User: The target is an ABM domain-containing protein from Methanobacterium.

Target sequence: MVHVLGQLKLESYTKWKTFFDERSATRKESGSKEAHLFRNLDDQNEVMILFEWDNIENARKYMESDNLRKYLQNAGAQIINITYLDEQETTV

Starting nanobody, numbered sequentially: QVQLQESGGGLVQAGGSLRLSCVASGRSASLDNTVWFRQAPGKERKFVAAINPLESDYAESVKGRFTISRDNAKNTVHLQMNSLKPEDTAVYYCHSFDIILGEVYWGKGTQVTVSS

The two are predicted to dock like this:
Amino acid sequence: MVHVLGQLKLESYTKWKTFFDERSATRKESGSKEAHLFRNLDDQNEVMILFEWDNIENARKYMESDNLRKYLQNAGAQIINITYLDEQETTV
Amino acid sequence: QVQLQESGGGLVQAGGSLRLSCVASGRSASLDNTVWFRQAPGKERKFVAAINPLESDYAESVKGRFTISRDNAKNTVHLQMNSLKPEDTAVYYCHSFDIILGEVYWGKGTQVTVSS
């Protein structure tokens, strides 16, 4: 289990959210286990998504694919950054 | 098999108005998450307006002139287009995702032509 933090800039949140939800089945088939969506309080057209992925190989295959890049363009999303994370600790 | 049907397009003079409708072929299909696009000849398809249960949004080029709305009683999404310009000439498509059914719908488009 690995985590992936995606940061996106959006043309329209409302448009993008429809396409993000539409892609949920594809993410799950690719190894995604969970996604936590955050919207930047200082810029409503910027989001962060914290994914849990089954393994790093599947995560990279999905996140670095040309298919995803094209899909994001159609959804009006630009990737700011993608970071692959190994969780160290969950605490209070 | 569910399809979206756009209607309300036509020829109109600059400054005029049109009201587009997007209807699903089946009462079970939800239009809660609907996006309007347009495509001019030889151009790529461009975002116009989007609606979901919480909010609506518009491309900058249409803000203040276009209004997207949903009529749940008729299971219909509308695009009210006011102060039309020749630059608004395009085929207009609706796209919807039914989050409960997990189903994607596209319409075949309706032509809007704005003469000067």

All structures and changes in binding here are computed predictions, with no measurement to confirm them. What does S56->T + I99->K do to the nanobody?

Advisor: The predicted effect is positive, and this mutant becomes the incumbent. In CDR3, I99 rests against target D21. Lysine keeps that contact and adds a salt bridge to it, despite lying near the like charge of target K17. Position 56 in CDR2 only grazes target T14 with either side chain. The charge pair is a plausible source of the gain, though neither mutation is tested alone.

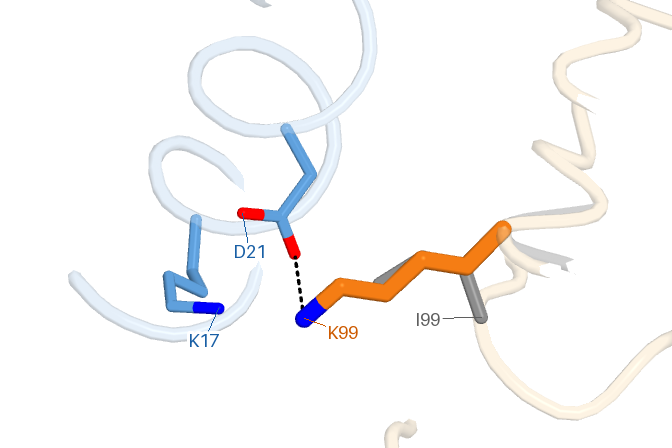
I99->K beside target K17 and D21, with the old side chain gray, the new one orange and target residues blue. Dashes in these pictures mark polar contacts in a single prediction; the description keeps to bonds found in a majority of the models.

User: What about N52->V + I100->R on that incumbent?

Advisor: The modelled interaction gets much weaker, so both are dropped. N52 in CDR2 lies against target T14, while I100 in CDR3 has no consistent partner. The mutant cannot be placed reliably on the target, leaving no new contacts to show which mutation is responsible.

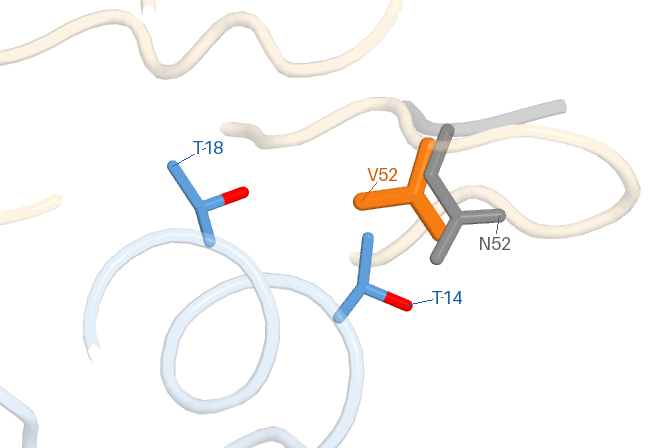
N52->V with target T14 and T18.

User: How does A50->G + V104->A fare?

Advisor: Its predicted effect is strongly negative, and the incumbent stays. A50 in CDR2 meets target T14 and K15, whereas glycine, lacking the methyl group, just brushes T14. In CDR3, A104 still reaches target E22. Elsewhere, binder V35 loses target K15 and T18, binder F37 trades K15 for T18, and binder H95 gains packing against T18 and E22. This suggests a less favorable seating along the target helix.

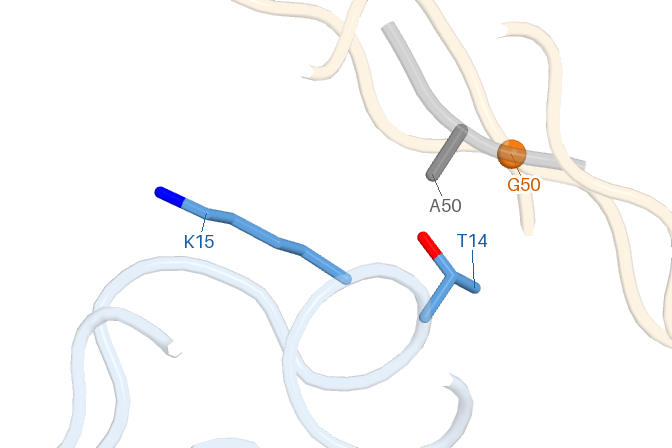
A50->G next to target T14 and K15.

User: And S30->R + K99->P + L101->S + V104->A?

Advisor: The modelled interaction is essentially unchanged, and the mutant is not adopted. Binder positions 30 in CDR1 and 101 in CDR3 make no lasting contact before or after, and A104 keeps target E22. Proline gives up the salt bridge to target D21, but also removes the positive charge near target K17. The bridge therefore seems dispensable, at least in this combination.

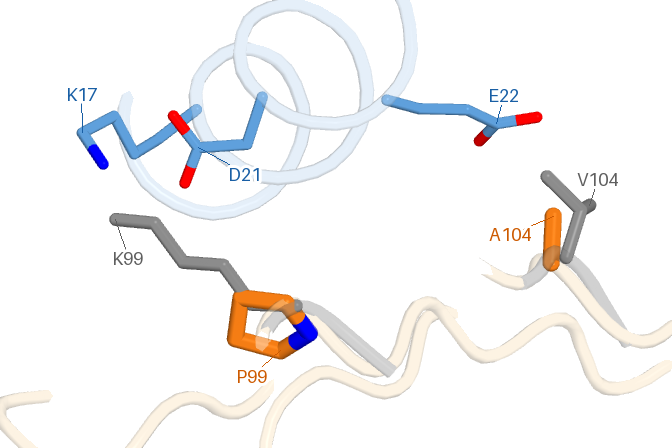
K99->P and V104->A with target K17, D21 and E22.

User: What happens with T56->G + F97->Y?

Advisor: The effect is predicted to be negative, so neither is kept. F97 in CDR3 lies across target D21 and E22. Tyrosine preserves this and adds a hydrogen bond to the D21 backbone, while binder position 56 still skims target T14. These contacts do not explain the decline. Stripping water from the hydroxyl, or loosening CDR2 with glycine, might cost more than the bond returns.

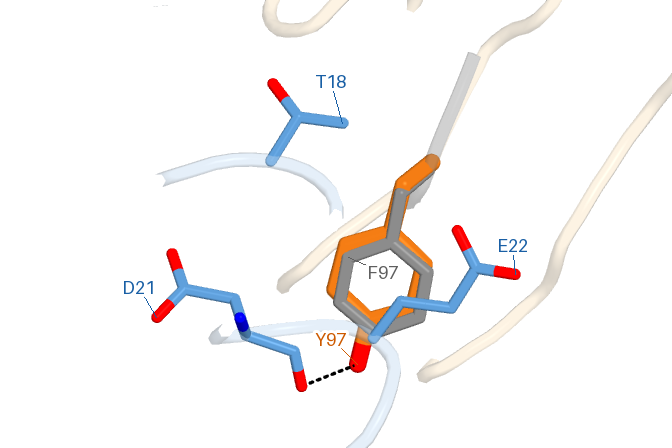
F97->Y near target T18, D21 and E22.

User: What does S28->G + N33->Q + N52->L + L54->R give?

Advisor: A far weaker modelled interaction, which leaves the incumbent in place. In CDR1, position 33 exchanges packing against target T18 for a hydrogen bond to D21. Binder L52 reaches target Y13 as well as T14, and binder D57 gains packing against T14. However, binder V35 and F37 lose target K15, and binder F47 loses target E11, which may outweigh those gains. Binder positions 28 and 54 remain without steady partners.

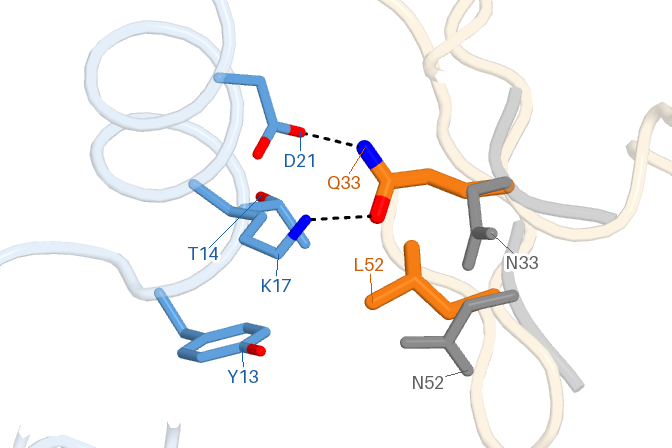
N52->L and N33->Q with target Y13, T14, K17 and D21, the old binder laid onto the new pose.

User: How about A50->G + N52->V + E55->I + V104->A?

Advisor: The modelled interaction gets stronger, and all four enter the incumbent. In CDR2, E55 touches target T14 and forms a salt bridge with target R39; isoleucine instead sits against Y13 and R39. Binder V52 spans target Y13, T14 and K17, G50 hardly meets T14, and A104 retains E22. Binder N33 gains a hydrogen bond to target D21, and binder D57 one to the Y13 backbone, although binder V35 loses target K15 and F47 loses E11.

Three of these mutations appear in earlier mutants that fare much worse, so context matters. Perhaps glycine lets CDR2 settle closer when nonpolar side chains at both 52 and 55 can engage the target's Y13 ring.

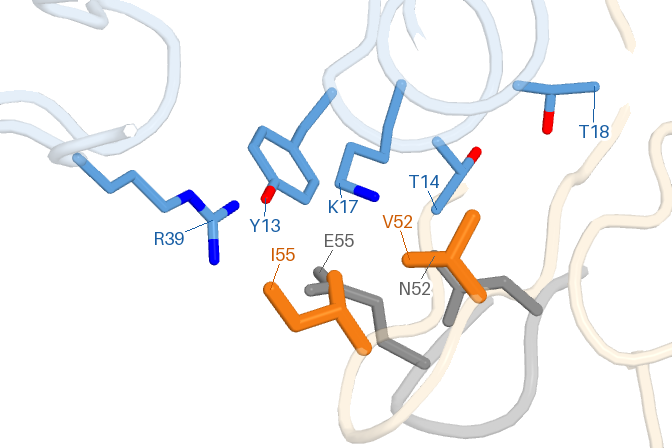
E55->I and N52->V with target Y13, T14, K17, T18 and R39.

User: What if two are reverted, with G50->A + I55->E?

Advisor: The predicted effect is large and negative, so G50 and I55 stay. Alanine regains target T14 and K15, and glutamate restores the salt bridge to target R39. Yet binder V52 loses target Y13 and K17, and binder N33 loses its bond to D21. The valine's wider contacts thus appear to depend on G50, I55 or both.

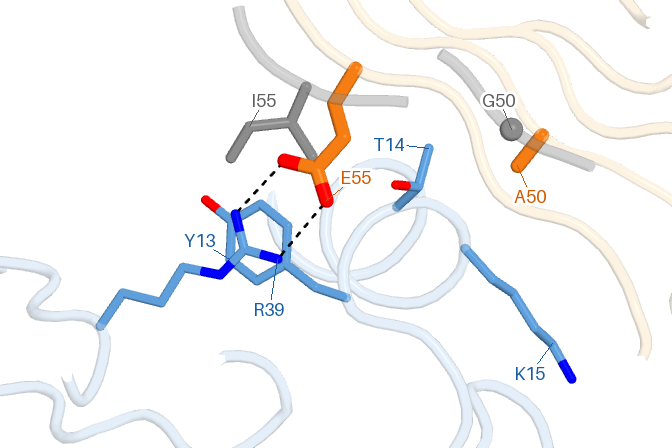
I55->E and G50->A beside target Y13, T14, K15 and R39.

User: And G50->L + I55->L at the same positions?

Advisor: This makes the modelled interaction much weaker and is discarded. No dependable bound arrangement emerges. Since G50 is already close to target T14, leucine may be too bulky there, though reshaping the side chain that meets target Y13 and R39 could also contribute.

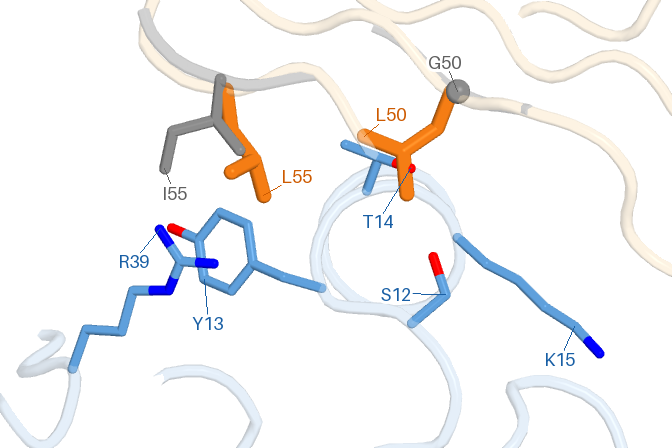
I55->L and G50->L laid onto the earlier design's pose, with target S12, Y13, T14, K15 and R39.

User: What comes of N33->Y + F97->V?

Advisor: A strongly negative predicted effect, so the incumbent holds. Binder N33 touches target T18 and hydrogen bonds to D21; the larger tyrosine does neither and meets K17 instead. V97 contacts target T18, D21 and E22, but binder V35 loses T18, and binder F37 and H95 both lose target F19. Enlarging one side chain while shrinking another may unsettle the fit against the helix.

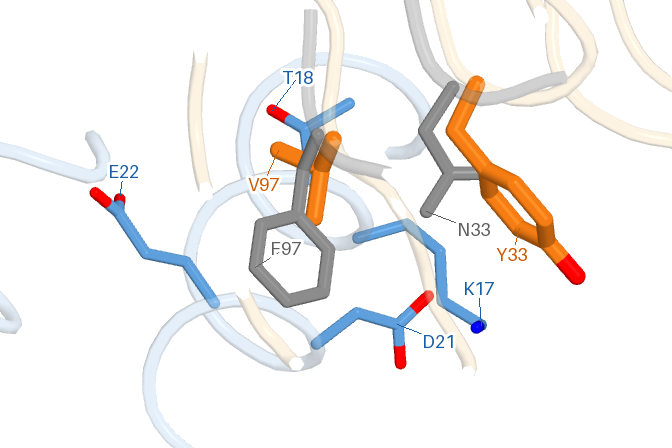
F97->V and N33->Y with target K17, T18, D21 and E22.

User: How does D57->R + F97->R compare?

Advisor: The modelled interaction weakens sharply, and the pair is rejected. In CDR2, D57 hydrogen bonds to target S12 and T14 and to the backbone of Y13 and T14. A short carboxylate suits the start of a helix, where backbone amides are exposed, and arginine is unlikely to replace it. F97's ring against target D21 and E22 also goes, and with the mutant's placement uncertain, the two effects cannot be separated.

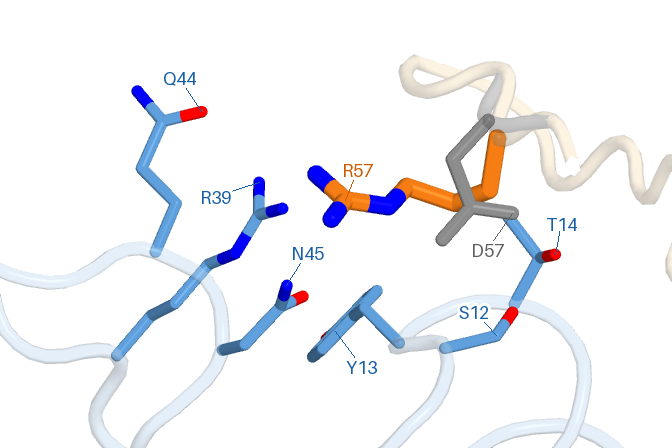
D57->R laid onto the earlier design's pose, near target S12, Y13, T14 and R39.

User: What about D57->E + K99->H?

Advisor: Here too the predicted effect is strongly negative, and nothing carries forward. The complex is too uncertain to read contacts from. Glutamate keeps the charge, but its extra methylene may misalign the hydrogen bonds around target S12 to T14. Histidine, mostly neutral, would probably also forfeit the salt bridge to target D21.

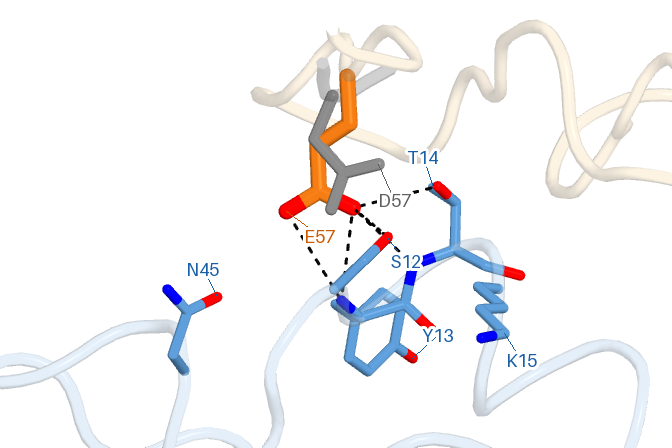
D57->E with target S12, Y13, T14, K15 and N45.

User: What does S28->G + L101->S do?

Advisor: The predicted effect is neutral, and the incumbent is retained. Neither binder position engages the target consistently, with the old side chains or the new, which fits the lack of change.

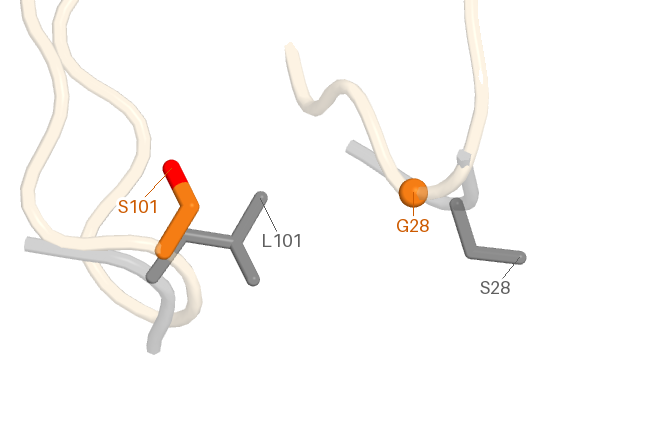
S28->G and L101->S, with no target residue close enough to draw.

User: And I55->K + H95->Y?

Advisor: The modelled interaction gets weaker, so both are set aside. Lysine still lies against target Y13 and R39, but brings a positive charge close to that arginine. In CDR3, tyrosine keeps H95's contact with target F19 and hydrogen bond to E22, and adds T18, while binder A104 loses E22. Charge repulsion, the larger ring or both could be responsible.

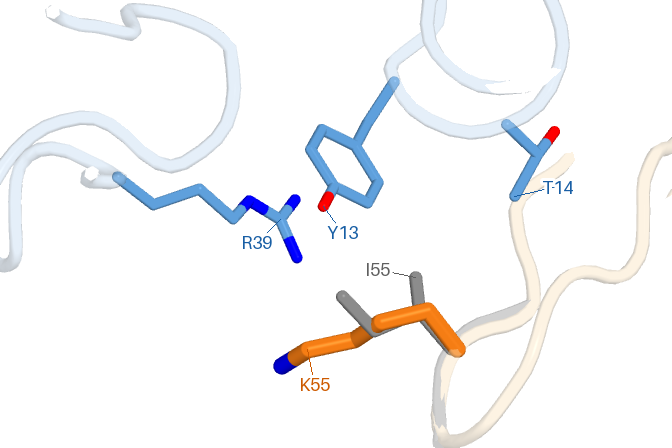
I55->K beside target Y13, T14 and R39.

User: How does S30->R + V52->L turn out?

Advisor: Its predicted effect is positive, making it the new incumbent. Leucine meets target Y13, T14 and K17 just as valine does, R30 finds no stable partner, and binder I55 loses target R39. The contacts alone do not account for the gain. The longer leucine may fill that surface better, but a contribution from R30 cannot be excluded.

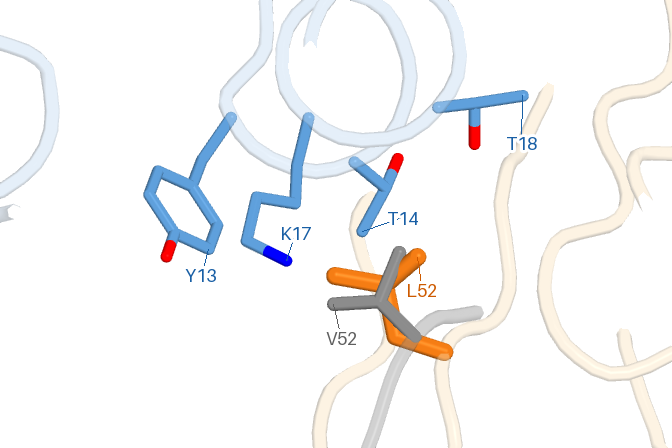
V52->L with target Y13, T14, K17 and T18.

User: What follows from G50->P + I51->L + T56->I + F97->Y?

Advisor: The modelled interaction becomes far weaker, and none is kept. The three original CDR2 residues only brush target T14, F97 lies against target D21 and E22, and the mutant has no trustworthy placement. Proline could distort the backbone at 50, and F97->Y also appears in an earlier weaker mutant, but the cause is unresolved.

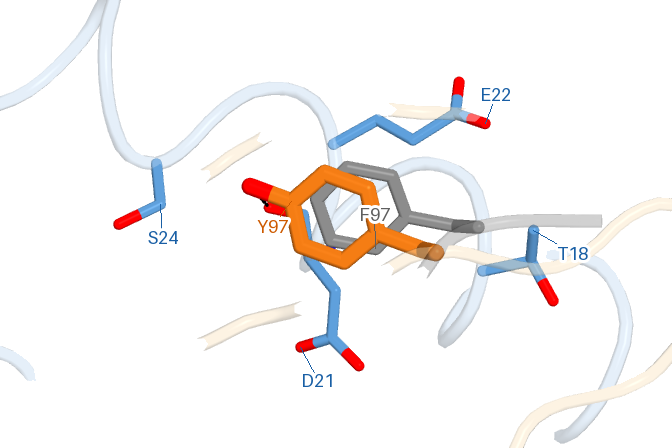
F97->Y near target T18, D21, E22 and S24.

User: What about L52->F + K99->L?

Advisor: The predicted effect is negative by a wide margin, so the incumbent stands. How this mutant would sit is unclear. A rigid phenyl ring may not fit where leucine meets target Y13, T14 and K17, and leucine at 99 cannot form a salt bridge with target D21. Since an earlier mutant tolerates losing that bridge, crowding at 52 seems the likelier cause.

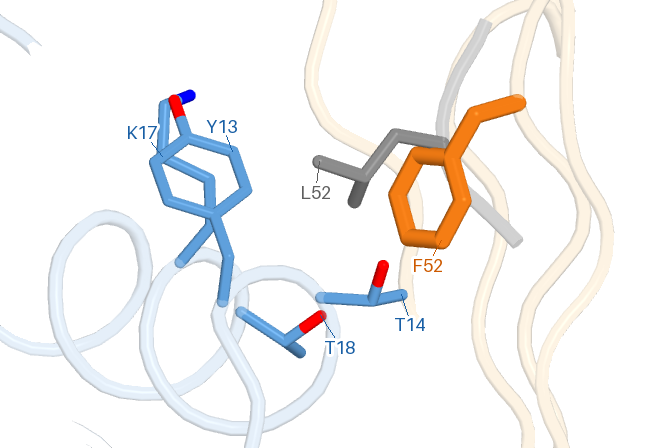
L52->F with target Y13, T14, K17 and T18.

User: Which design is best overall, and what does this target want from a binder?

Advisor: The best carries S30->R + A50->G + N52->L + E55->I + S56->T + I99->K + V104->A. Its modelled interaction is far stronger than the starting nanobody's, and its interface is confidently predicted.

Final sequence: QVQLQESGGGLVQAGGSLRLSCVASGRSARLDNTVWFRQAPGKERKFVAGILPLITDYAESVKGRFTISRDNAKNTVHLQMNSLKPEDTAVYYCHSFDKILGEAYWGKGTQVTVSS

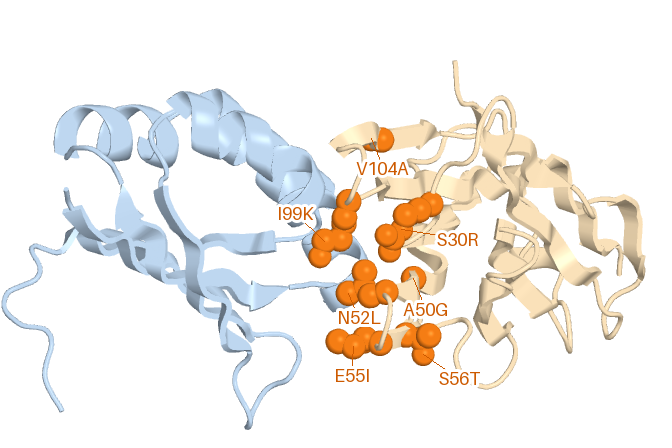
The whole final complex, with the target pale blue, the binder pale orange and side chains that differ from the start as orange spheres.

The predictions favor a binder that covers the target from S12 to E22. In CDR2, that means medium-sized aliphatic side chains, L52 against target Y13, T14 and K17 and I55 against Y13, together with glycine at 50. Aspartate at binder 57 supplies hydrogen bonds where the target helix begins.

Along the helix, binder V35 meets target T18, and the framework aromatics F37 and F47 cover target S12, K15 and F19. The target's acidic D21 and E22 take hydrogen bonds from binder N33 and H95 respectively, and packing from F97 and A104. Binder K99 adds a salt bridge that appears optional.

The predictions disfavor mutants with leucine or proline at binder 50, phenylalanine at 52, a charge returned to 55, or replacements for N33, D57, H95 or F97. Each of these comes with other mutations, so the individual warnings are inferences. Binder positions 50, 52 and 55 are best chosen together, since the favored residues at 50 and 52 appear in improved mutants only alongside I55.